Side-chain changes in a minibinder for a Brassica LOB domain-containing protein

The target was a LOB domain-containing protein from Brassica, or possibly one domain of it: MEALGTDTKHGRCCVCMVKNKICTRKCEFAAYFPNEMQGDYEAGTKLFGTPNIIRMMKLAPHEQKHLLASSILKEGAAWIRGGYGVI

The starting binder was a 90-residue miniprotein: SKLERAFLRKLRDILEEYLGFSDREIRKFMALFSKNIGKKSVYEAANEALKAVKEVKGEMDEKDLRDFAFDLKMAYVLYLVAVKEEKAKQ

The predicted pose of the binder on its target:
């Protein structure tokens, strides 16, 4: 039997959900983009591009990663409220 | 500030690399754009930057503008994060 890579009360993190992959304990994004933020994350992917989000997260100093992730999500949410005005 | 100067250096680099701006054109761009730094969301700042590009150099290739805008948004959000982190230490 294959164990789920996530908590029983939570789904895959936003990154693993998009990639359709099992979210394991080794997932470097799970703490930063939990399933509950899926709407804001999707907006963030349109605003920044998924490759840029991943690049930013990998390159950012560890102590900045939580603030960076929250900023990406907040900017995604702000973009939705602003009506998708960016190219 | 030191963080703002670092962001402005990156902005100058991408204006030159993606859009071929001269030093004079960069100065004109900065006169139009700099008021937005730290005051606007990422999507708002990107829109203001594209307006400033059009004012300085007119219509440009859409692919070049798109590539510029993506790097600008990345550089700008990293700047906003660095500013927030610096304030949290004070």
């Amino acid at each position: 039997m294959e164990a789920l890579g996530t908590d029983t009360k939570h789904g895959r993190c936003c990154v693993c959900m998009v990639k359709n992959k099992i979210c394991t304990r080794k997932c470097e994004f799970a703490a930063y983009f939990p399933n509950e933020m899926q709407g804001d994350y999707e907006a963030g992917t349109k605003l920044f591009g998924t490759p840029n989000i991943i690049r930013m997260m990998k390159l950012a100093p560890h102590e900045q990663k939580h603030l960076l992730a929250s900023s990406i999500l907040k900017e995604g949410a702000a973009w939705i409220r602003g009506g998708y005005g960016v190219i | 500030s030191k963080l703002e100067r670092a962001f402005l250096r990156k902005l100058r680099d991408i204006l030159e690399e993606y859009l071929g701006f001269s030093d004079r054109e960069i100065r004109k761009f900065m006169a139009l754009f700099s008021k937005n730094i730290g005051k606007k969301s990422v999507y708002e700042a990107a829109n203001e930057a594209l307006k400033a590009v059009k004012e300085v150099k007119g219509e440009m290739d859409e692919k070049d503008l798109r590539d510029f805008a993506f790097d600008l948004k990345m550089a700008y959000v990293l700047y906003l994060v660095a500013v927030k982190e610096e304030k949290a230490k004070q």

The site was a largely hydrophobic surface that included the target's Leu47, Phe48, Met56, Leu67, Leu68 and Trp79. Binder helix 3 lay against the stretch from Glu75 to the target's terminal loop, which ended in Val86 and Ile87. Binder helix 4 ran from the target's Phe48 toward its Glu63 and Gln64.

Every structure and every effect on binding described here came from a prediction model, and none from a laboratory test. Each variant was compared with the parent sequence, the best design up to that point.

1. The binder was changed by V42I, Y43H and E85R. What followed for predicted binding was a large impairment. In the parent, Val42 had rested against the target's Leu47, Phe48 and Glu75, Tyr43 against its Ala78, Trp79 and Gly82, and Glu85 had hydrogen-bonded to its Gln64. The variant could not be placed reliably, so no single change could be blamed.

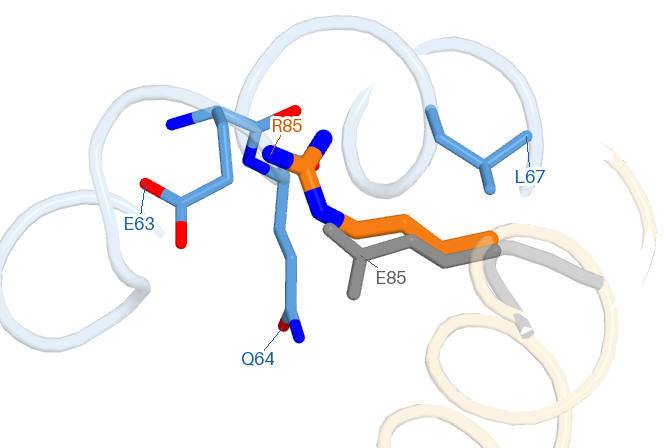
E85R near the target's Glu63, Gln64 and Leu67, with the variant laid onto the earlier pose (old side chain gray, new one orange, target residues blue). These views use one predicted model apiece and draw its polar contacts as dashes; a bond that most other predictions lack is treated as absent in the text.

2. When the binder was edited by A46L, N47S and V77Y, it was predicted to bind much less strongly. Its Ala46 and Asn47 had touched the target's Val86, while Val77 had sat against the target's Phe48 and Met56. Larger side chains at 46 and 77 may have crowded the interface, but there was no dependable structure in which to check.

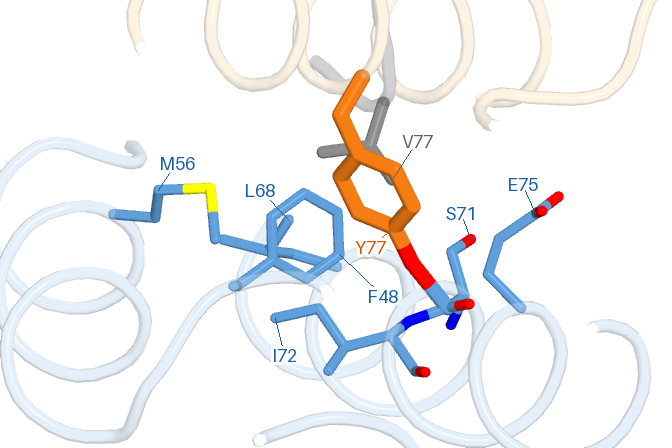
V77Y among the target's Phe48, Met56, Leu68 and Ser71.

3. Given L78F, the model expected binding that was essentially unaltered. The binder's phenylalanine kept leucine's contacts with the target's Met56 and Leu68 and also reached Ala60. Elsewhere, binder Asp71 gained a salt bridge to the target's Arg55, while binder Val77 left Met56 for Leu68. The ring apparently fitted without offering an advantage, and leucine stayed.

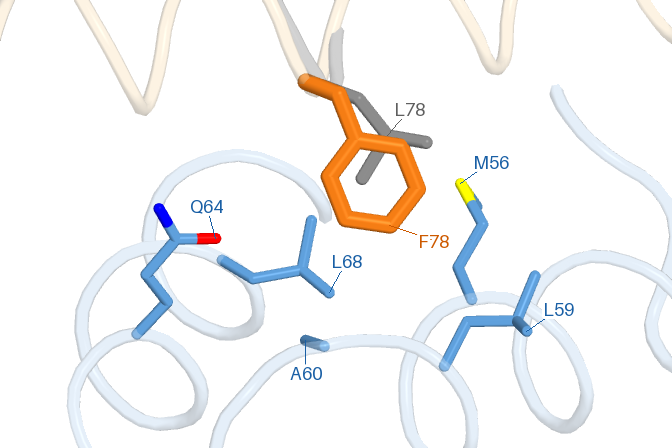
L78F beside the target's Met56, Ala60 and Leu68.

4. The binder was changed by V81A, and the predicted consequence was a severe impairment. Valine had nestled among the target's Gln64, Leu67 and Leu68, whereas alanine reached only Leu67. The binder shifted, and its Val42 lost the target's Leu47 and Phe48 and a backbone hydrogen bond to Glu75. Valine's branched side chain probably filled a space that helped hold the whole binder in position.

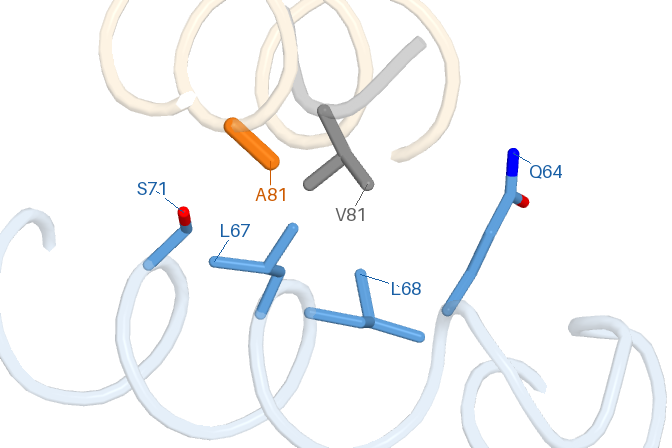
V81A with the target's Gln64, Leu67 and Leu68.

5. Edited by S41R, Y43F and K73F, the binder was predicted to hold the target far less strongly. Its Ser41 had only grazed the target's Glu75, and Tyr43 had leaned on the target's Trp79. Binder Lys73 had lain across the target's Leu47 and Phe48, hydrogen-bonding to the Leu47 backbone, which a phenylalanine side chain cannot do. With no trustworthy arrangement for the variant, the cause remained open.

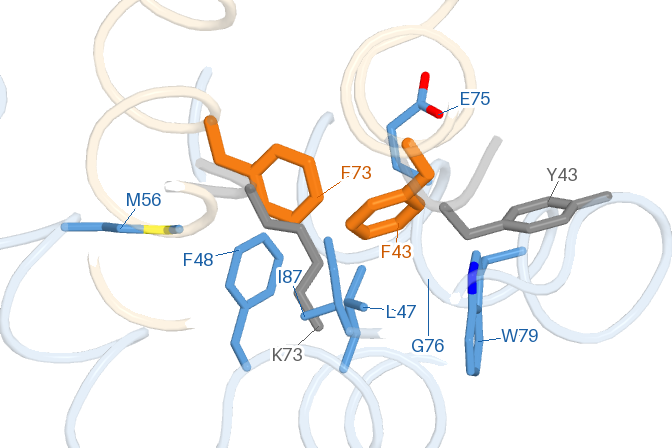
Y43F and K73F with the target's Leu47, Phe48, Glu75 and Trp79.

6. Given A46F, L78Y and E85V, the model expected greatly diminished binding. The binder's new Phe46 met the target's Trp79 instead of Val86. Its Tyr78 hydrogen-bonded to the backbone of the target's Met56 but no longer touched Leu68, and its Val85 reached the target's Gln64 without glutamate's hydrogen bond. Binder Val42 also lost the target's Phe48. The new contacts seemed poor replacements, though their separate effects were unknown.

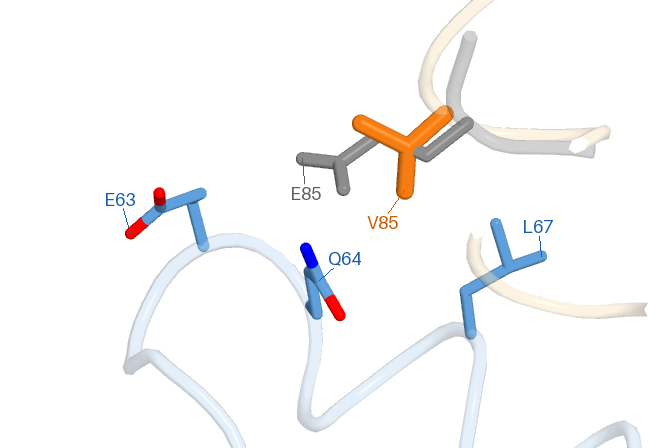
E85V near the target's Glu63, Gln64 and Leu67.

7. The binder was changed by S41A. The result, as modelled, was a large impairment of binding. Serine and alanine alike only brushed the target's Glu75, so the local contacts did not explain it. Farther away, binder Leu78 lost the target's Met56 and binder Lys84 lost its Leu67. Serine often caps the start of a helix, and it may have steadied binder helix 3 in that way.

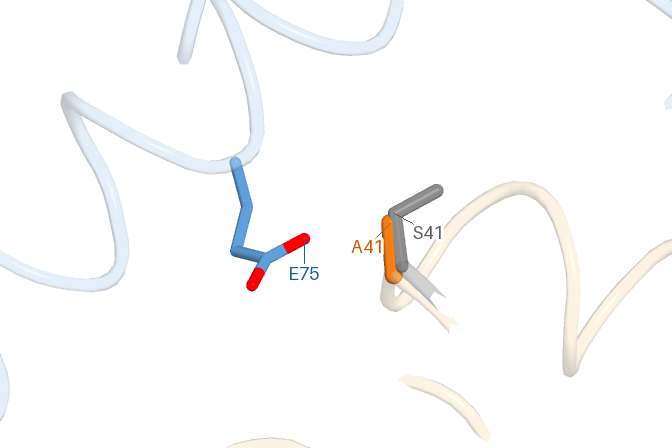
S41A beside the target's Glu75.

8. When A46V, K73W and V77Y were introduced, the binder was expected to bind much less strongly. All three added bulk, at binder position 46 facing the target's Val86, and at 73 and 77 around the target's Phe48. Crowding was a plausible cause, but the predicted placement was too uncertain to show it.

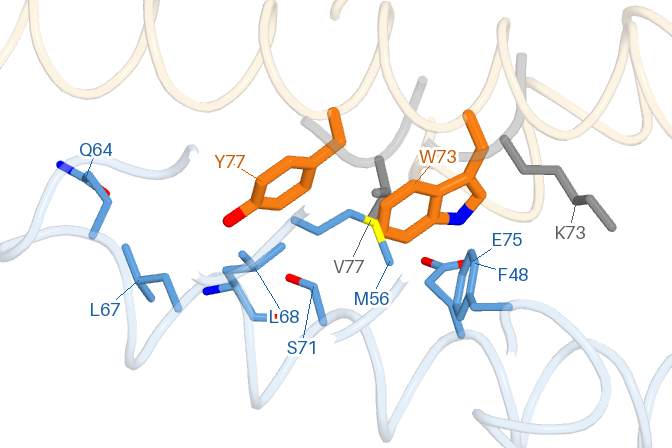
K73W and V77Y with the target's Phe48, Met56, Leu68 and Glu75.

9. Given E85Y, the model expected binding that was improved. The binder's glutamate had hydrogen-bonded to the target's Gln64 but sat near the like charge of its Glu63. Tyrosine gave up that bond and lay against both residues, while binder Val77 gained the target's Leu68. Replacing a repulsive charge with a broad, neutral ring probably accounted for the gain. This variant became the parent sequence.

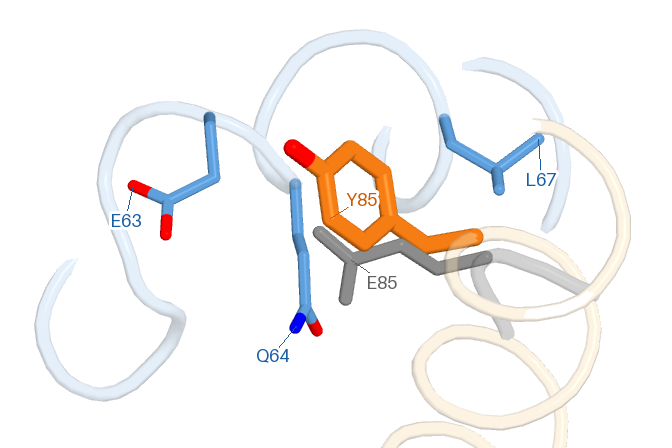
E85Y with the target's Glu63, Gln64 and Leu67.

10. The binder was changed by K84E, and no net effect on binding was predicted. Glutamate rested against the target's Leu67 just as lysine had. That contact presumably used the hydrocarbon stem common to both side chains, leaving the charge unimportant. The parent sequence was retained.

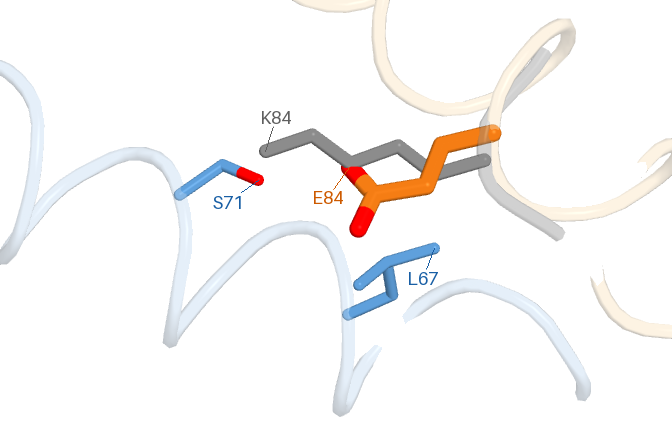
K84E near the target's Leu67 and Ser71.

11. With F70T, D71E and K84E together, the binder was predicted to bind more strongly. Its Phe70 had contacted the target's Phe48, whereas threonine only skimmed the target's Asn52 and Arg55. The longer Glu71 turned aspartate's faint contact with Arg55 into a salt bridge. Binder Glu84 stayed against the target's Leu67, and binder Met74 regained the target's Asn52. Since K84E alone had been neutral, the benefit probably involved position 70, 71 or both. All three changes entered the parent sequence.

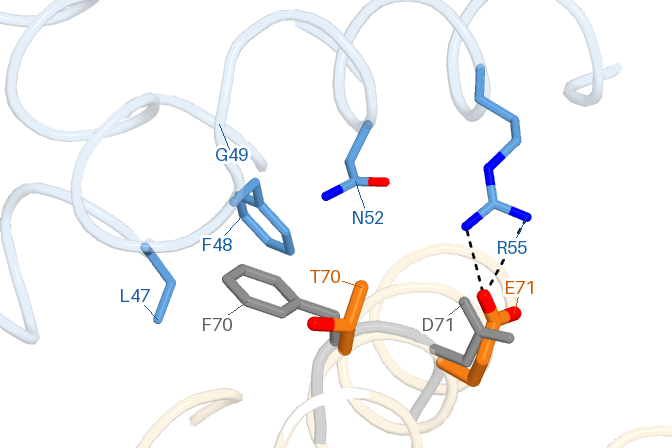
F70T and D71E with the target's Phe48, Asn52 and Arg55.

12. Given F29V, V42A and Y43H, the model expected diminished binding. Binder position 29, in helix 2, had no lasting contact with the target before or after. Binder Ala42 kept the backbone hydrogen bond to the target's Glu75 but no longer reached Leu47 or Phe48. Binder His43 kept the target's Trp79 but traded its Ala78 and Ile87 for Tyr84. Thinner hydrophobic contact may have been responsible, though an effect on the binder's own fold could not be excluded.

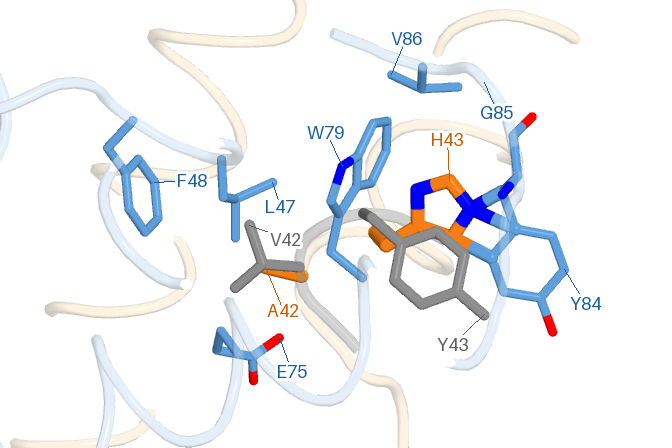
Y43H and V42A with the target's Leu47, Phe48, Glu75, Trp79 and Tyr84.

13. The binder was changed by N47I. What followed in the prediction was a large loss of binding strength. In the current parent, Asn47 hydrogen-bonded to the backbone of the target's Val86 and Ile87. Isoleucine could only touch Ile87, and binder Val42 lost its hold on the target's Leu47, Phe48 and Glu75. Although those loop residues were hydrophobic, their backbone apparently needed a polar partner.

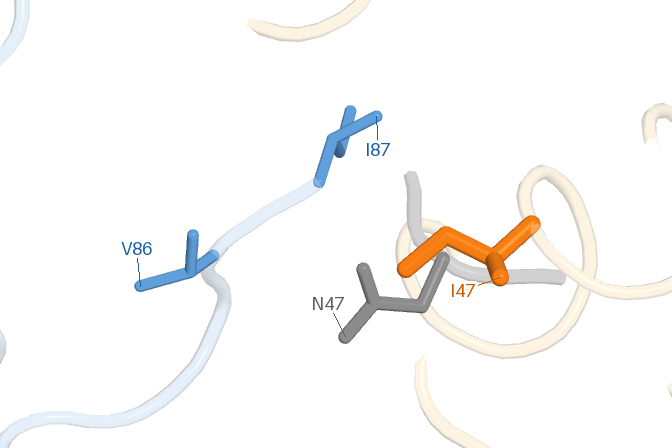
N47I by the target's Val86 and Ile87, with the old binder laid onto the new pose.

14. When the binder was edited by E71K, it was predicted to bind about as strongly as before. The salt bridge to the target's Arg55 gave way to two neighbouring positive charges, while binder Leu78 gained the target's Met56. The bridge therefore seemed to contribute little, which cast doubt on it as the source of the gain in variant 11. Glutamate stayed in the parent sequence.

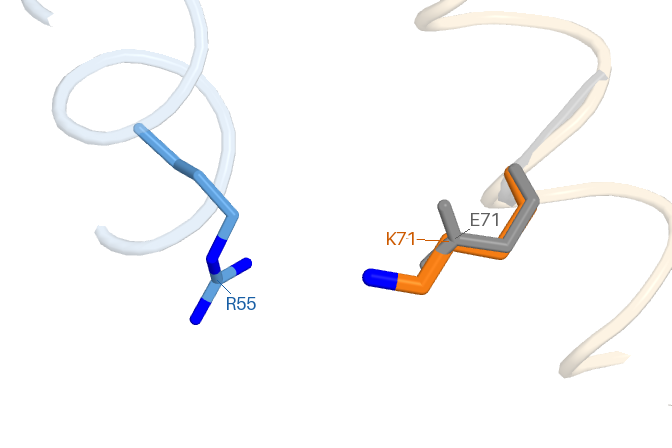
E71K beside the target's Arg55.

15. Given Y43Q, N47D and K73Q, the model expected weaker binding. Binder Gln43 kept the target's Trp79 but exchanged Ala78 and Ile87 for Tyr84. Binder Asp47 hydrogen-bonded to that same tyrosine instead of the loop backbone. Binder Gln73 kept the target's Phe48 but lost Leu47, and binder Val42 lost its usual partners. Polarity alone seemed insufficient to preserve the parent's hydrogen bonds, although the three effects could not be separated.

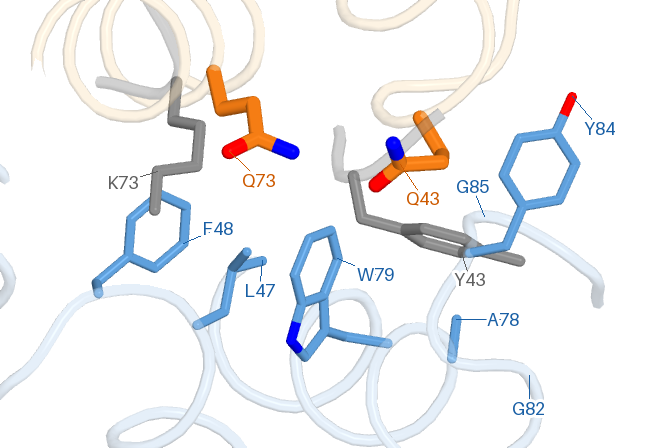
Y43Q and K73Q with the target's Leu47, Phe48, Trp79 and Tyr84.

16. The binder was changed by V77Y, this time alone, and predicted binding was heavily impaired. Valine had fitted against the target's Phe48 and Leu68. Tyrosine also reached the target's Met56, Ser71, Ile72 and Ile87 and hydrogen-bonded to the Ser71 backbone. But the binder moved, and its Val42 came away from the target's Leu47, Phe48 and Glu75. The ring probably made room for itself at the expense of the wider interface, and may have done so in variants 2 and 8.

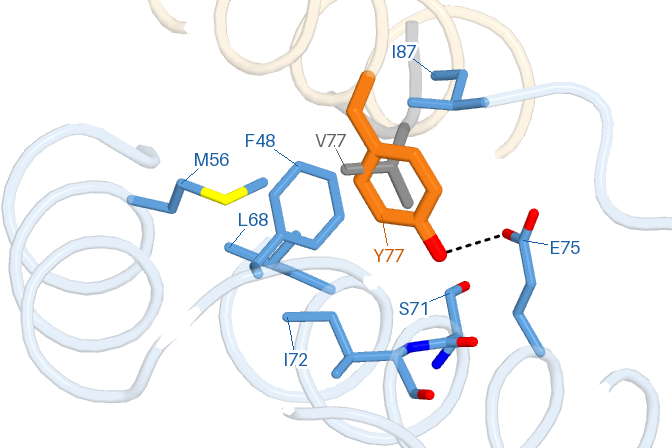
V77Y among the target's Phe48, Met56, Leu68, Ser71, Ile72 and Ile87.

17. Edited by N47V, the binder was expected to bind far less strongly. Asparagine's hydrogen bonds to the backbone of the target's Val86 and Ile87 disappeared, and valine made no persistent contact in their place. Binder Val42 again lost its partners. As with isoleucine, the likely problem was the missing side-chain amide.

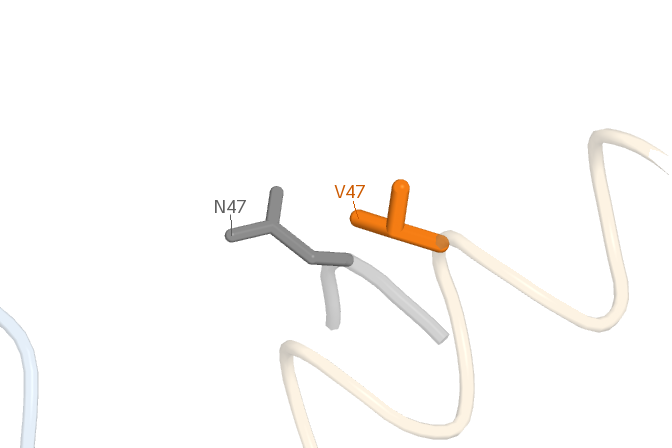
N47V, with the old binder laid onto the new pose and no target residue close enough to be drawn.

18. Given S41N, Y43F and L78I, the model expected reduced binding. Binder Asn41 only lightly met the target's Glu75 and Ala78. Binder Phe43 kept the target's Trp79 but swapped Ala78 and Ile87 for Leu47 and Tyr84. Binder Ile78 lost leucine's contacts with the target's Ala60 and Leu68 and merely brushed Met56. Binder Asn47 also lost its hydrogen bond to the target's Val86. Either helix could have been the source of the decline.

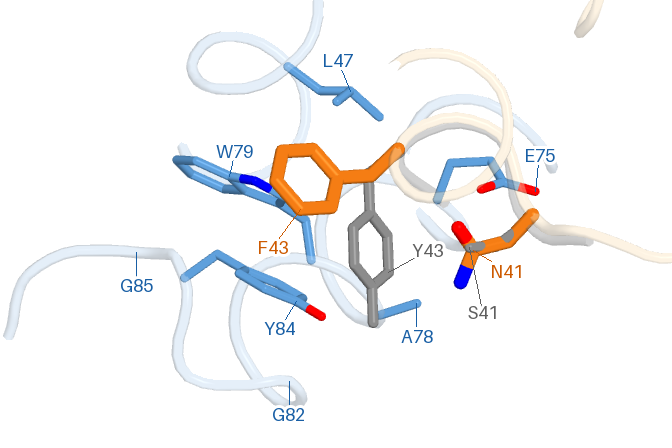
Y43F and S41N with the target's Leu47, Glu75, Ala78, Trp79 and Tyr84.

The best design overall was variant 11, which carried F70T, D71E, K84E and E85Y. It had a confidently modelled interface and was predicted to bind far better than the starting design.

Its sequence was: SKLERAFLRKLRDILEEYLGFSDREIRKFMALFSKNIGKKSVYEAANEALKAVKEVKGEMDEKDLRDFATELKMAYVLYLVAVEYEKAKQ

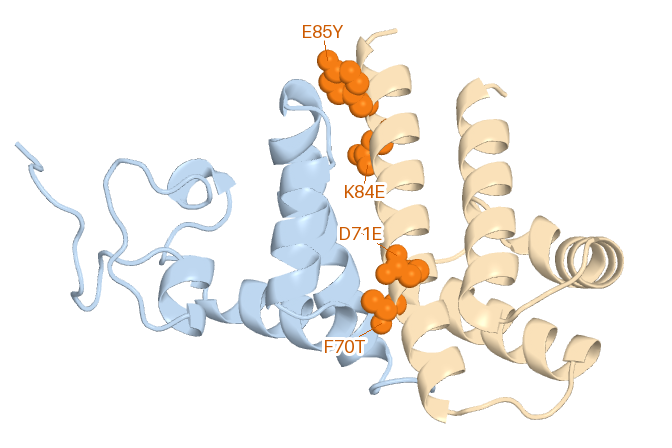
The final complex, with the target pale blue, the binder pale orange and the side chains that differ from the start as orange spheres.

On binder helix 4, the predictions favored a close hydrophobic fit. Valine suited position 77, against the target's Phe48 and Leu68, and position 81, against its Leu67 and Leu68. Leucine or phenylalanine served at 78. Binder Lys73 lay across the target's Leu47 and Phe48, and binder Met74 against its Met56. At binder position 85, beside the target's Glu63, a neutral aromatic ring was preferred to an acid. Either charge was tolerated at 71 and 84, and the benefit of Thr70 was never isolated.

On binder helix 3, the predictions favored asparagine at 47, whose amide could pair with the backbone of the target's terminal loop, and serine at 41, just before the helix. Binder Val42, against the target's Leu47, Phe48 and Glu75, and Tyr43, against its Trp79, also appeared worth keeping, though they were only changed alongside other residues.

The changes to avoid, by these predictions, were alanine at binder position 41 or 81, an aliphatic side chain at 47 and a bulky ring at 77. This target appeared to reward side chains that kept both helices seated together over those that added local contacts while displacing the rest.